# Side-chain swaps in a minibinder against an ester cyclase

The target is an ester cyclase from Pseudomonadaceae, possibly a single domain of it.

Target sequence: MSADGRKKRVCNHIDLSWNKGRLALSEQMQSKYFAYKGSFIGQPLNSAGFAELVRNVRTAMPDLEVVVDECICEGHKVVTSSTVMGTLATPLFGYSVADKILAIAVMSVWTLNPAGDIEEIHTLIDLEGVHQQLGIETPLSMLLSPA

Starting binder: GKAESLLSLAKLSEKKEKRIEELVEEVKREGVSEAGVALFEDLMEKFLRQMVARAKRIIEEAEDPDSEEFVEKLEKWMEEFFAKMVEQAREAVQ

A model of the two together, with the target as the first chain:
Amino acid sequence: MSADGRKKRVCNHIDLSWNKGRLALSEQMQSKYFAYKGSFIGQPLNSAGFAELVRNVRTAMPDLEVVVDECICEGHKVVTSSTVMGTLATPLFGYSVADKILAIAVMSVWTLNPAGDIEEIHTLIDLEGVHQQLGIETPLSMLLSPA
Amino acid sequence: GKAESLLSLAKLSEKKEKRIEELVEEVKREGVSEAGVALFEDLMEKFLRQMVARAKRIIEEAEDPDSEEFVEKLEKWMEEFFAKMVEQAREAVQ
């Protein structure tokens, strides 16, 4: 599989899972050893756990859309810089601020095996940005507030 | 089929980028800290990207995207979304 092929596979996975909710199809792109890791997750998720995460987020933001801003391939690794966009319709992860717009910066490192199946996604979310967009005070946001 | 609505989107997007520059100066004059101004600008840029992406999807799914009625509704939606963006970003930096 070419570098362009790996990039396309990653973007297709994002589209099938996050944008379309076709989780049976996106699972076919994952290896049996698939792990989803995130800075916001205590333990890695297997395929079933990732599907549940996607369902939960899509339910809280029915207008969810992920836009890939940049996609870089080096060897069997793909890096995506993406924006996760939507409007909160119901509480999500303890955030209960209805009608707030979210445009969340996300960076992910994808590991593909020789067969081209996705073995790992490691995602970092700009969580401070989420708090700022929702108007939630944090130690850092208190330093940035107008005096 | 979609040329008129896509042109309208491009023109309105460019206009809103310039409006954001004006709003940044307004926020500065209101006494928002340098860090708060940077946050406001960052939020507005992110939200504008969301507006444009959503507008493109609305155009893609439309039955008659070049009709005068559709273009007018799209522009109204974009103005309303932009107003919400401004309100939310201002609240975030207070």

All structures and binding effects here are inferred by computation, not observed in experiments.

## Design 1: Leu43Gly

Leu43, on helix 2 of the starting binder, rests against target Gln133. The Leu43Gly variant is predicted to perform worse than this parent and is dropped. It has no reliable bound position. Glycine removes the packing side chain and may also loosen the helix.

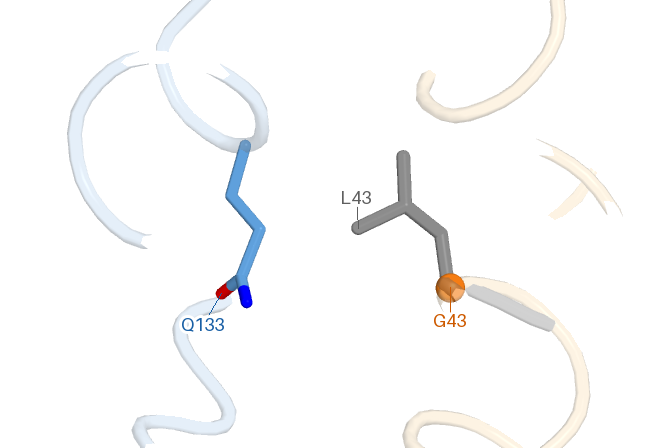
Leu43Gly, overlaid on the parent's pose near target Gln133, with the old side chain gray, the new residue orange and the target blue. Only one of the repeated predictions is pictured each time, with dashes for its possible hydrogen bonds; the text follows the consensus of the predictions, so the two can differ.

## Design 2: Gln50Phe + Glu91Lys

In the binder, Gln50 on helix 2 touches target Met85, and Glu91 on helix 3 forms a salt bridge with target Lys100. With both swaps introduced, predicted binding improves, and this design becomes the parent.

Phe50 spreads across target Asp63, Glu65, Met85, Gly86 and Ile101, while Lys91 finds no steady partner. Binder Ala53 gains contact with target Glu65, although binder Arg54 and Gln88 each lose a hydrogen bond to the target backbone. The ring's broad packing plausibly outweighs the losses, but the two swaps are not separated here.

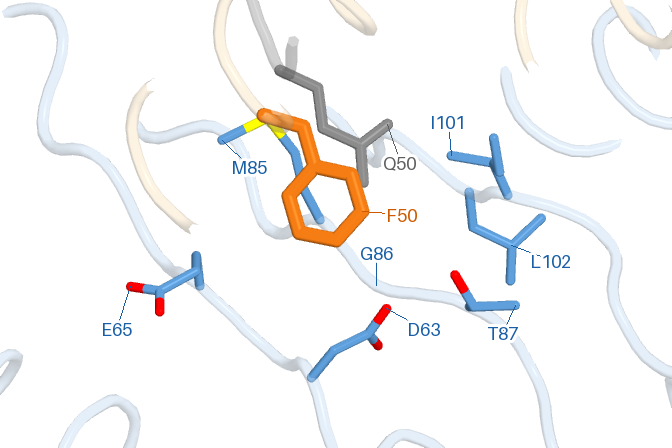
Gln50Phe among target Asp63, Glu65, Met85, Gly86 and Ile101.

## Design 3: Phe47Gln

Binder Phe47, on helix 2, lies against target Ile101 and Ala103. Phe47Gln versus the parent: weaker predicted binding. Glutamine keeps only the Ile101 contact, and its polar amide probably suits this nonpolar patch less well than a ring does.

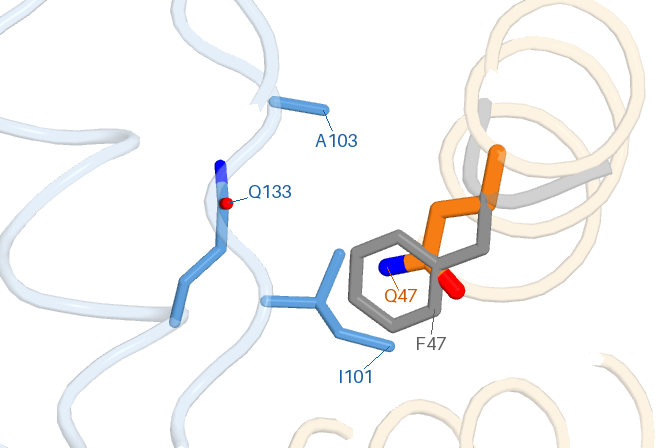
Phe47Gln beside target Ile101, Ala103 and Gln133.

## Design 4: Arg54Gln + Phe81Leu

Binder Arg54, on helix 2, touches target Asp63 and pairs with target Glu65. Binder Phe81, on helix 3, meets target Ile101. The variant performs worse than the parent in the prediction.

Gln54 hydrogen-bonds to the Asp63 backbone but cannot keep the salt bridge, and Leu81 only grazes Ile101. Lost charge pairing, thinner packing or both could be responsible.

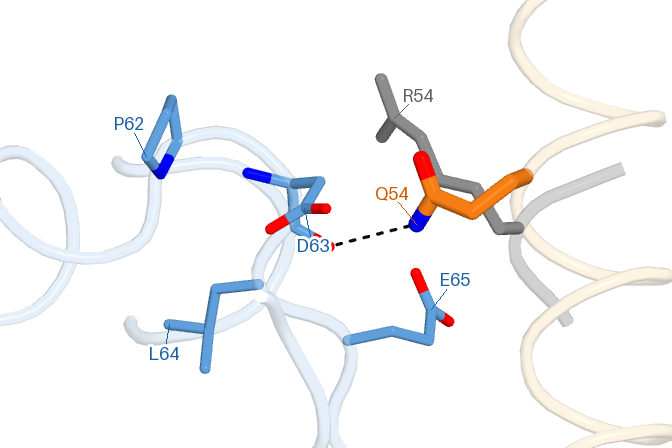
Arg54Gln beside target Pro62, Asp63, Leu64 and Glu65.

## Design 5: Phe50Tyr

Binder Phe50 covers target Asp63, Glu65, Met85, Gly86 and Ile101. If tyrosine replaces it, predicted binding is about unchanged, so phenylalanine stays. Tyr50 hydrogen-bonds to the Asp63 backbone and still lies on Glu65 and Met85, but leaves Gly86 and Ile101. The new bond may roughly offset the lost packing.

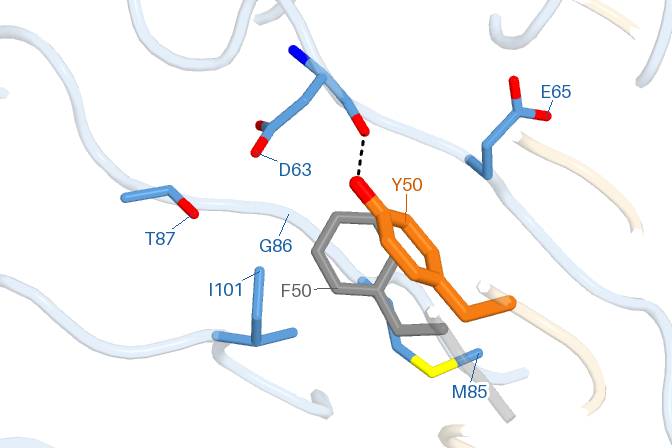
Phe50Tyr among target Asp63, Glu65, Met85, Gly86 and Ile101.

## Design 6: Leu39Glu + Gln88Met + Ala92Ser

Binder Leu39, on helix 2, brushes target Gln132. On helix 3, Ala92 brushes target Gln132 and Gln133, while Gln88 lies against target Lys100 and Ile101 and hydrogen-bonds to the Ile101 backbone. Compared with the parent, predicted binding is far weaker.

No dependable pose emerges. Methionine cannot reproduce glutamine's hydrogen bond, which makes it a suspect, but the added charge at 39 and the hydroxyl at 92 may also contribute.

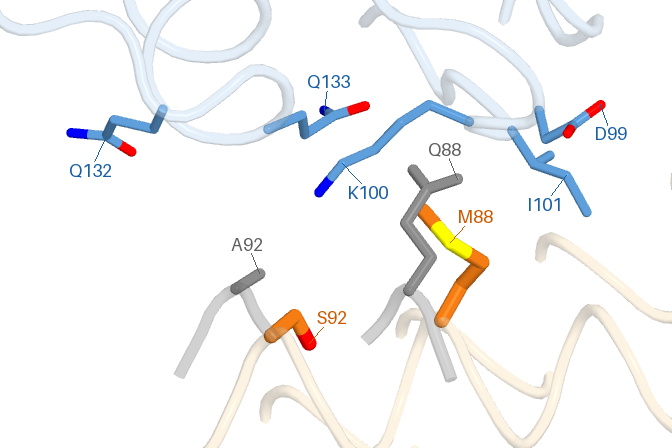
Gln88Met and Ala92Ser near target Asp99, Lys100, Ile101, Gln132 and Gln133.

## Design 7: Lys46Glu

Binder Lys46, on helix 2, leans on target Ala103. Lys46Glu is predicted to perform on par with the parent and is not kept. Glu46 only skims target Thr83, Met85 and Ala103, and binder Phe47 also loses its Ala103 contact. The lysine has no salt bridge to the target, which may be why charge reversal is tolerated.

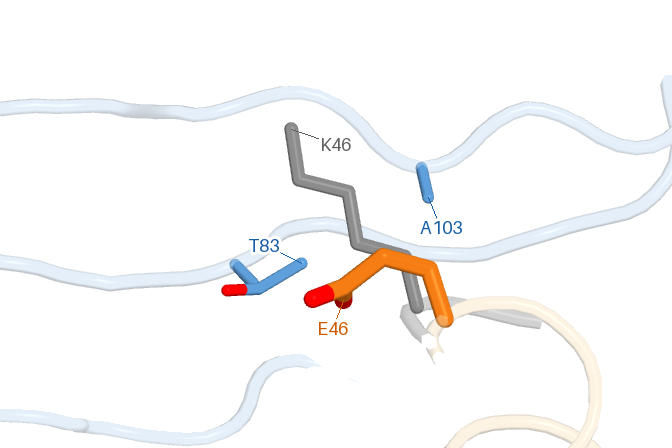
Lys46Glu near target Thr83 and Ala103.

## Design 8: Lys84Tyr + Ala92Leu

Binder Lys84, on helix 3, contacts target Asp99 and Ile101 and hydrogen-bonds to the Asp99 backbone. Binder Ala92 just reaches target Gln132 and Gln133. Introducing both swaps severely impairs predicted binding. The variant cannot be placed on the target with confidence, so contacts cannot show which swap is responsible.

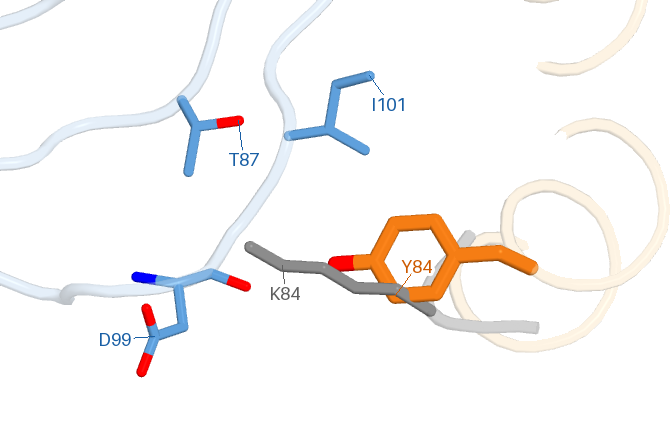
Lys84Tyr near target Thr87, Asp99 and Ile101.

## Design 9: Lys84Ile

Binder Lys84, which meets target Asp99 and Ile101, now changes alone. Lys84Ile versus the parent: far weaker in the prediction, with no trustworthy pose. A short, branched, nonpolar side chain may be a poor substitute for a flexible, positive one beside the acidic Asp99.

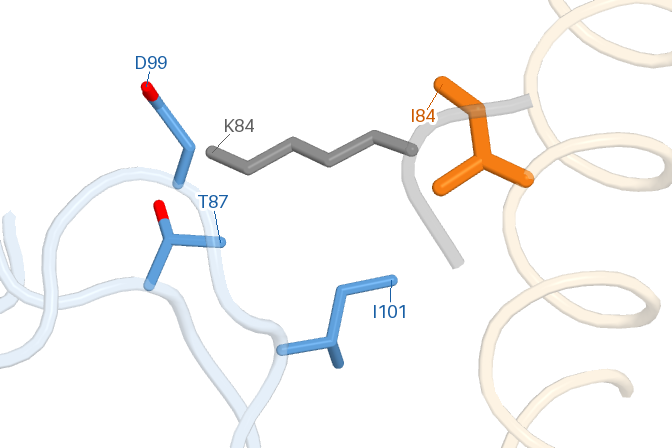
Lys84Ile near target Thr87, Asp99 and Ile101.

## Design 10: Phe47Trp + Arg57Asn + Lys84Ile

Binder Phe47 touches target Ile101 and Ala103, and binder Lys84 touches target Asp99 and Ile101. Binder Arg57, on helix 2, forms salt bridges with target Asp15 and Glu65, close to target Lys20. The variant is predicted to perform worse than the parent.

Trp47 keeps both contacts and adds target Gln133, Asn57 has no steady partner, and Ile84 retains only Ile101. The bridge from binder Arg49 to target Asp69 also disappears. Lost polar contacts probably matter, though it is unclear why the drop is smaller than with Lys84Ile alone.

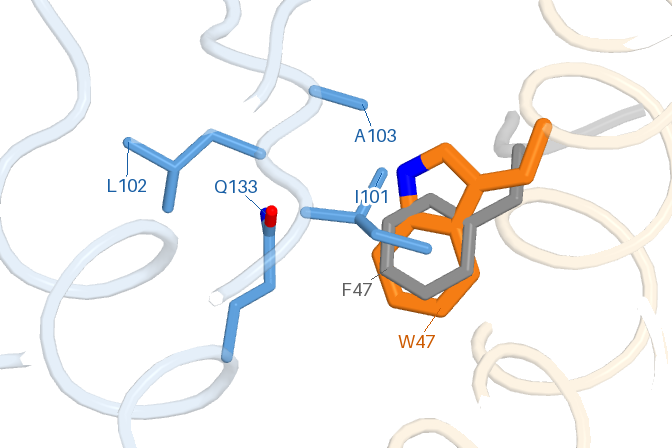
Phe47Trp beside target Ile101, Leu102, Ala103 and Gln133.

## Design 11: Arg57Asp

This swap reverses the charge of binder Arg57, the partner of target Asp15 and Glu65. With aspartate introduced, predicted binding is impaired. Asp57 puts a negative charge near Glu65, and binder Arg54 loses its own bridge to that residue. Missing salt bridges, compounded by repulsion, are the likely cause.

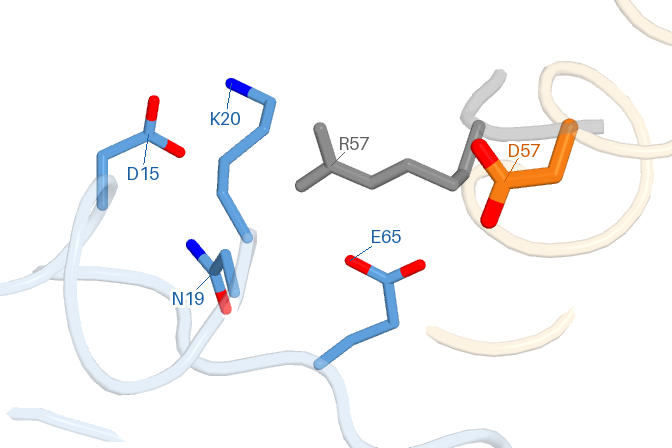
Arg57Asp near target Asp15, Asn19, Lys20 and Glu65.

## Design 12: Met85Leu

The binder's own Met85, on helix 3, makes only glancing contact with target Ile101. Met85Leu versus the parent: equivalent predicted binding, so methionine stays. Leu85 settles against Ile101, while binder Lys84 loses its contacts with target Asp99. These changes may cancel, and they suggest that the Asp99 hydrogen bond alone does not explain the sensitivity of position 84.

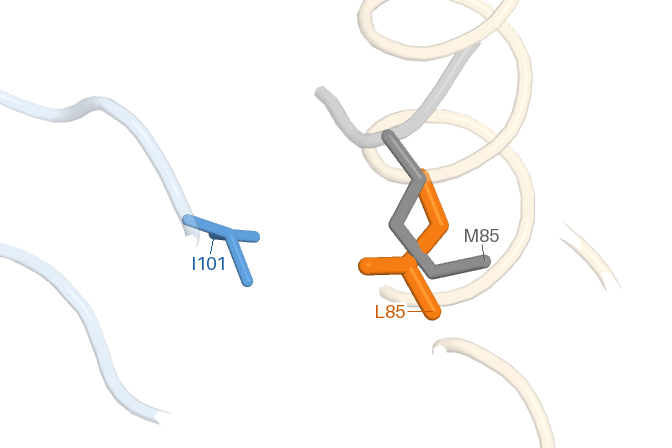
Binder Met85Leu beside target Ile101.

## Design 13: Ala92Leu

Binder Ala92, near the end of helix 3, scarcely reaches target Gln132 and Gln133. The Ala92Leu variant is predicted to perform better than the parent and replaces it.

Leu92 rests against Gln133, probably because its longer side chain spans a gap that alanine leaves. This points to Lys84Tyr, alone or in combination, as the liability in design 8.

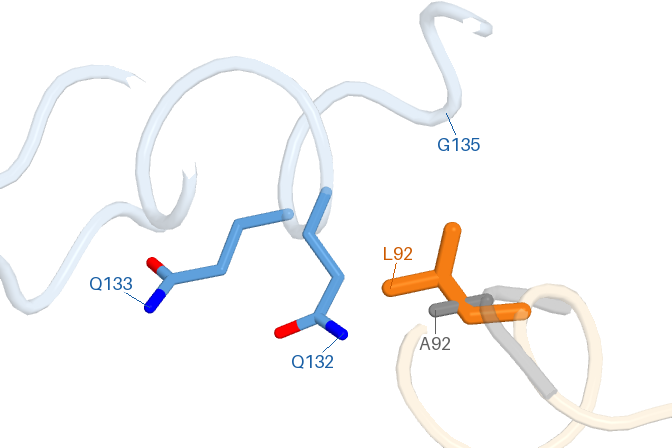
Ala92Leu beside target Gln132, Gln133 and Gly135.

## Design 14: Ala53Val

Binder Ala53, on helix 2, touches target Glu65. When valine is introduced, predicted binding improves, making this the new parent.

Val53 contacts target Glu65, Val67 and Met85, so its two extra methyl groups seem to fill a partly hydrophobic space over the target's strands. Binder Arg49 also reaches Val67, and binder Gln88 regains its hydrogen bond to the backbone of target Gln133.

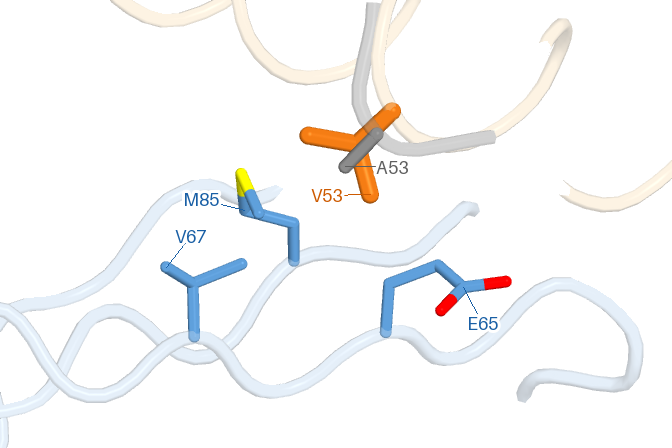
Ala53Val beside target Glu65, Val67 and Met85.

## Design 15: Trp77Leu

Binder Trp77, on helix 3, has no lasting contact with the target. Relative to the parent, Trp77Leu gives weaker predicted binding. Leu77 also stays off the target, so the contacts do not explain the result. The large ring may help hold the binder's helices in place.

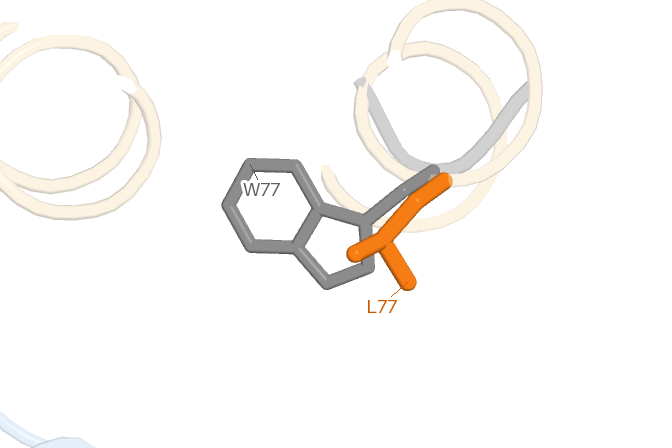
Trp77Leu, with no target residue near enough to draw.

## Design 16: Lys91Glu

Binder Lys91 sits near the like charge of target Lys100, and this swap restores the starting glutamate. The variant performs on par with the parent in the prediction and is not kept. Glu91 recovers the salt bridge to Lys100. Such a pair may add little when water competes for both charges.

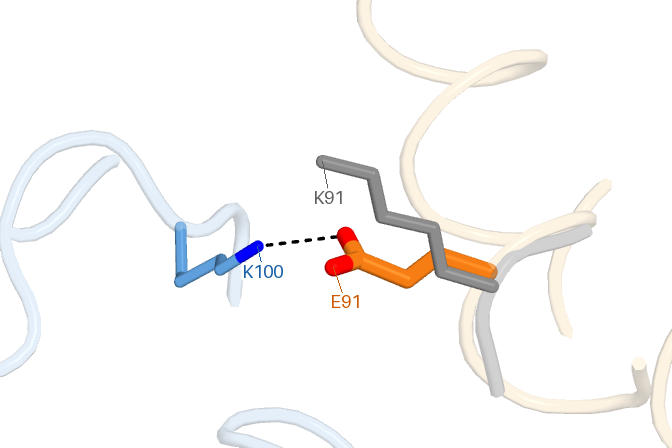
Lys91Glu beside target Lys100.

## Design 17: Met51Ile

Binder Met51, on helix 2, has no steady target partner. If isoleucine is introduced, predicted binding stays about the same, and the parent is retained. Ile51 likewise makes no lasting contact. Binder Lys46 gains contact with target Ala103, while binder Phe50 and Gln88 each lose an interaction, changes that appear to have little net effect.

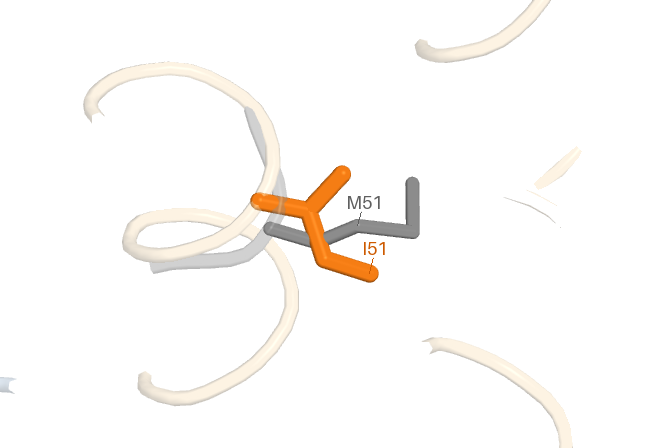
Met51Ile, with no target residue near enough to draw.

## Design 18: Leu7Ala + Met85Ala + Lys91Glu

In the binder, Leu7 on helix 1 has no steady target contact, Met85 grazes target Ile101, and Lys91 lies near target Lys100. The triple swap versus the parent: stronger predicted binding, and all three are carried forward.

Ala7 remains off the target, Ala85 still only grazes Ile101, and Glu91 pairs with Lys100. Binder Lys46 regains target Ala103. Because Lys91Glu alone is about neutral, one or both alanines probably contribute, perhaps by changing how the helices settle together.

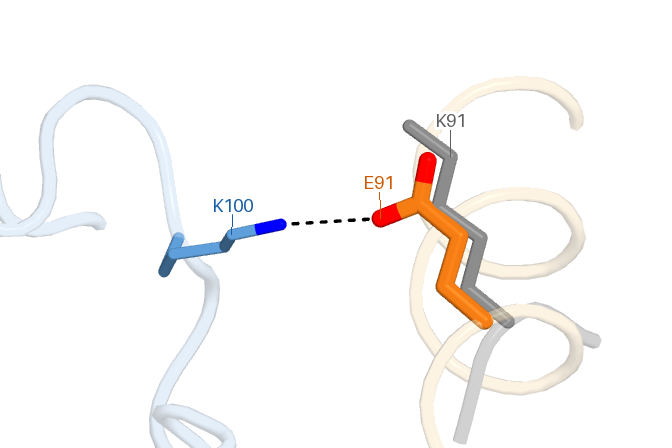
Lys91Glu in the triple swap, beside target Lys100.

## The resulting binder

Design 18 is the best overall, with predicted binding far better than the start. It carries Leu7Ala + Gln50Phe + Ala53Val + Met85Ala + Ala92Leu, and position 91 is back to its original glutamate.

Final sequence: GKAESLASLAKLSEKKEKRIEELVEEVKREGVSEAGVALFEDLMEKFLRFMVVRAKRIIEEAEDPDSEEFVEKLEKWMEEFFAKAVEQARELVQ

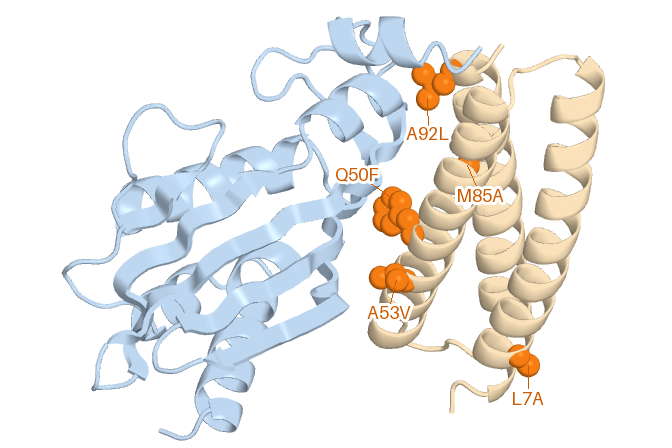
The final complex, with the target pale blue, the binder pale orange and the side chains that differ from the start as orange spheres.

## What this target wants from a binder

The predictions favor a nonpolar center laid over the target's strands. Binder Phe47 covers target Ile101 and Ala103, with binder Phe81 also on Ile101. Position 50 suits an aromatic ring, phenylalanine or tyrosine, over target Met85. Valine at 53 reaches target Val67 and Met85, and leucine at 92 joins binder Leu43 against target Gln133. Each of those two enlargements from alanine helps on its own.

Around this center, the favored designs match the target's acidic residues with positive side chains: binder Arg49 with target Asp69, binder Arg54 and Arg57 with target Glu65, and binder Lys84 with target Asp99. They also keep binder Gln88, whose amide bonds to the target backbone at Ile101 and Gln133. Of these, only positions 57 and 84 are tested singly. Charge seems to matter less at binder positions 46 and 91.

In the binder, the predictions disfavor glycine at 43, glutamine at 47, an acid at 57 and especially isoleucine in place of Lys84. Tyrosine at 84 and methionine at 88 are suspect from combined swaps. They also favor keeping Trp77, even though it makes no steady contact with the target.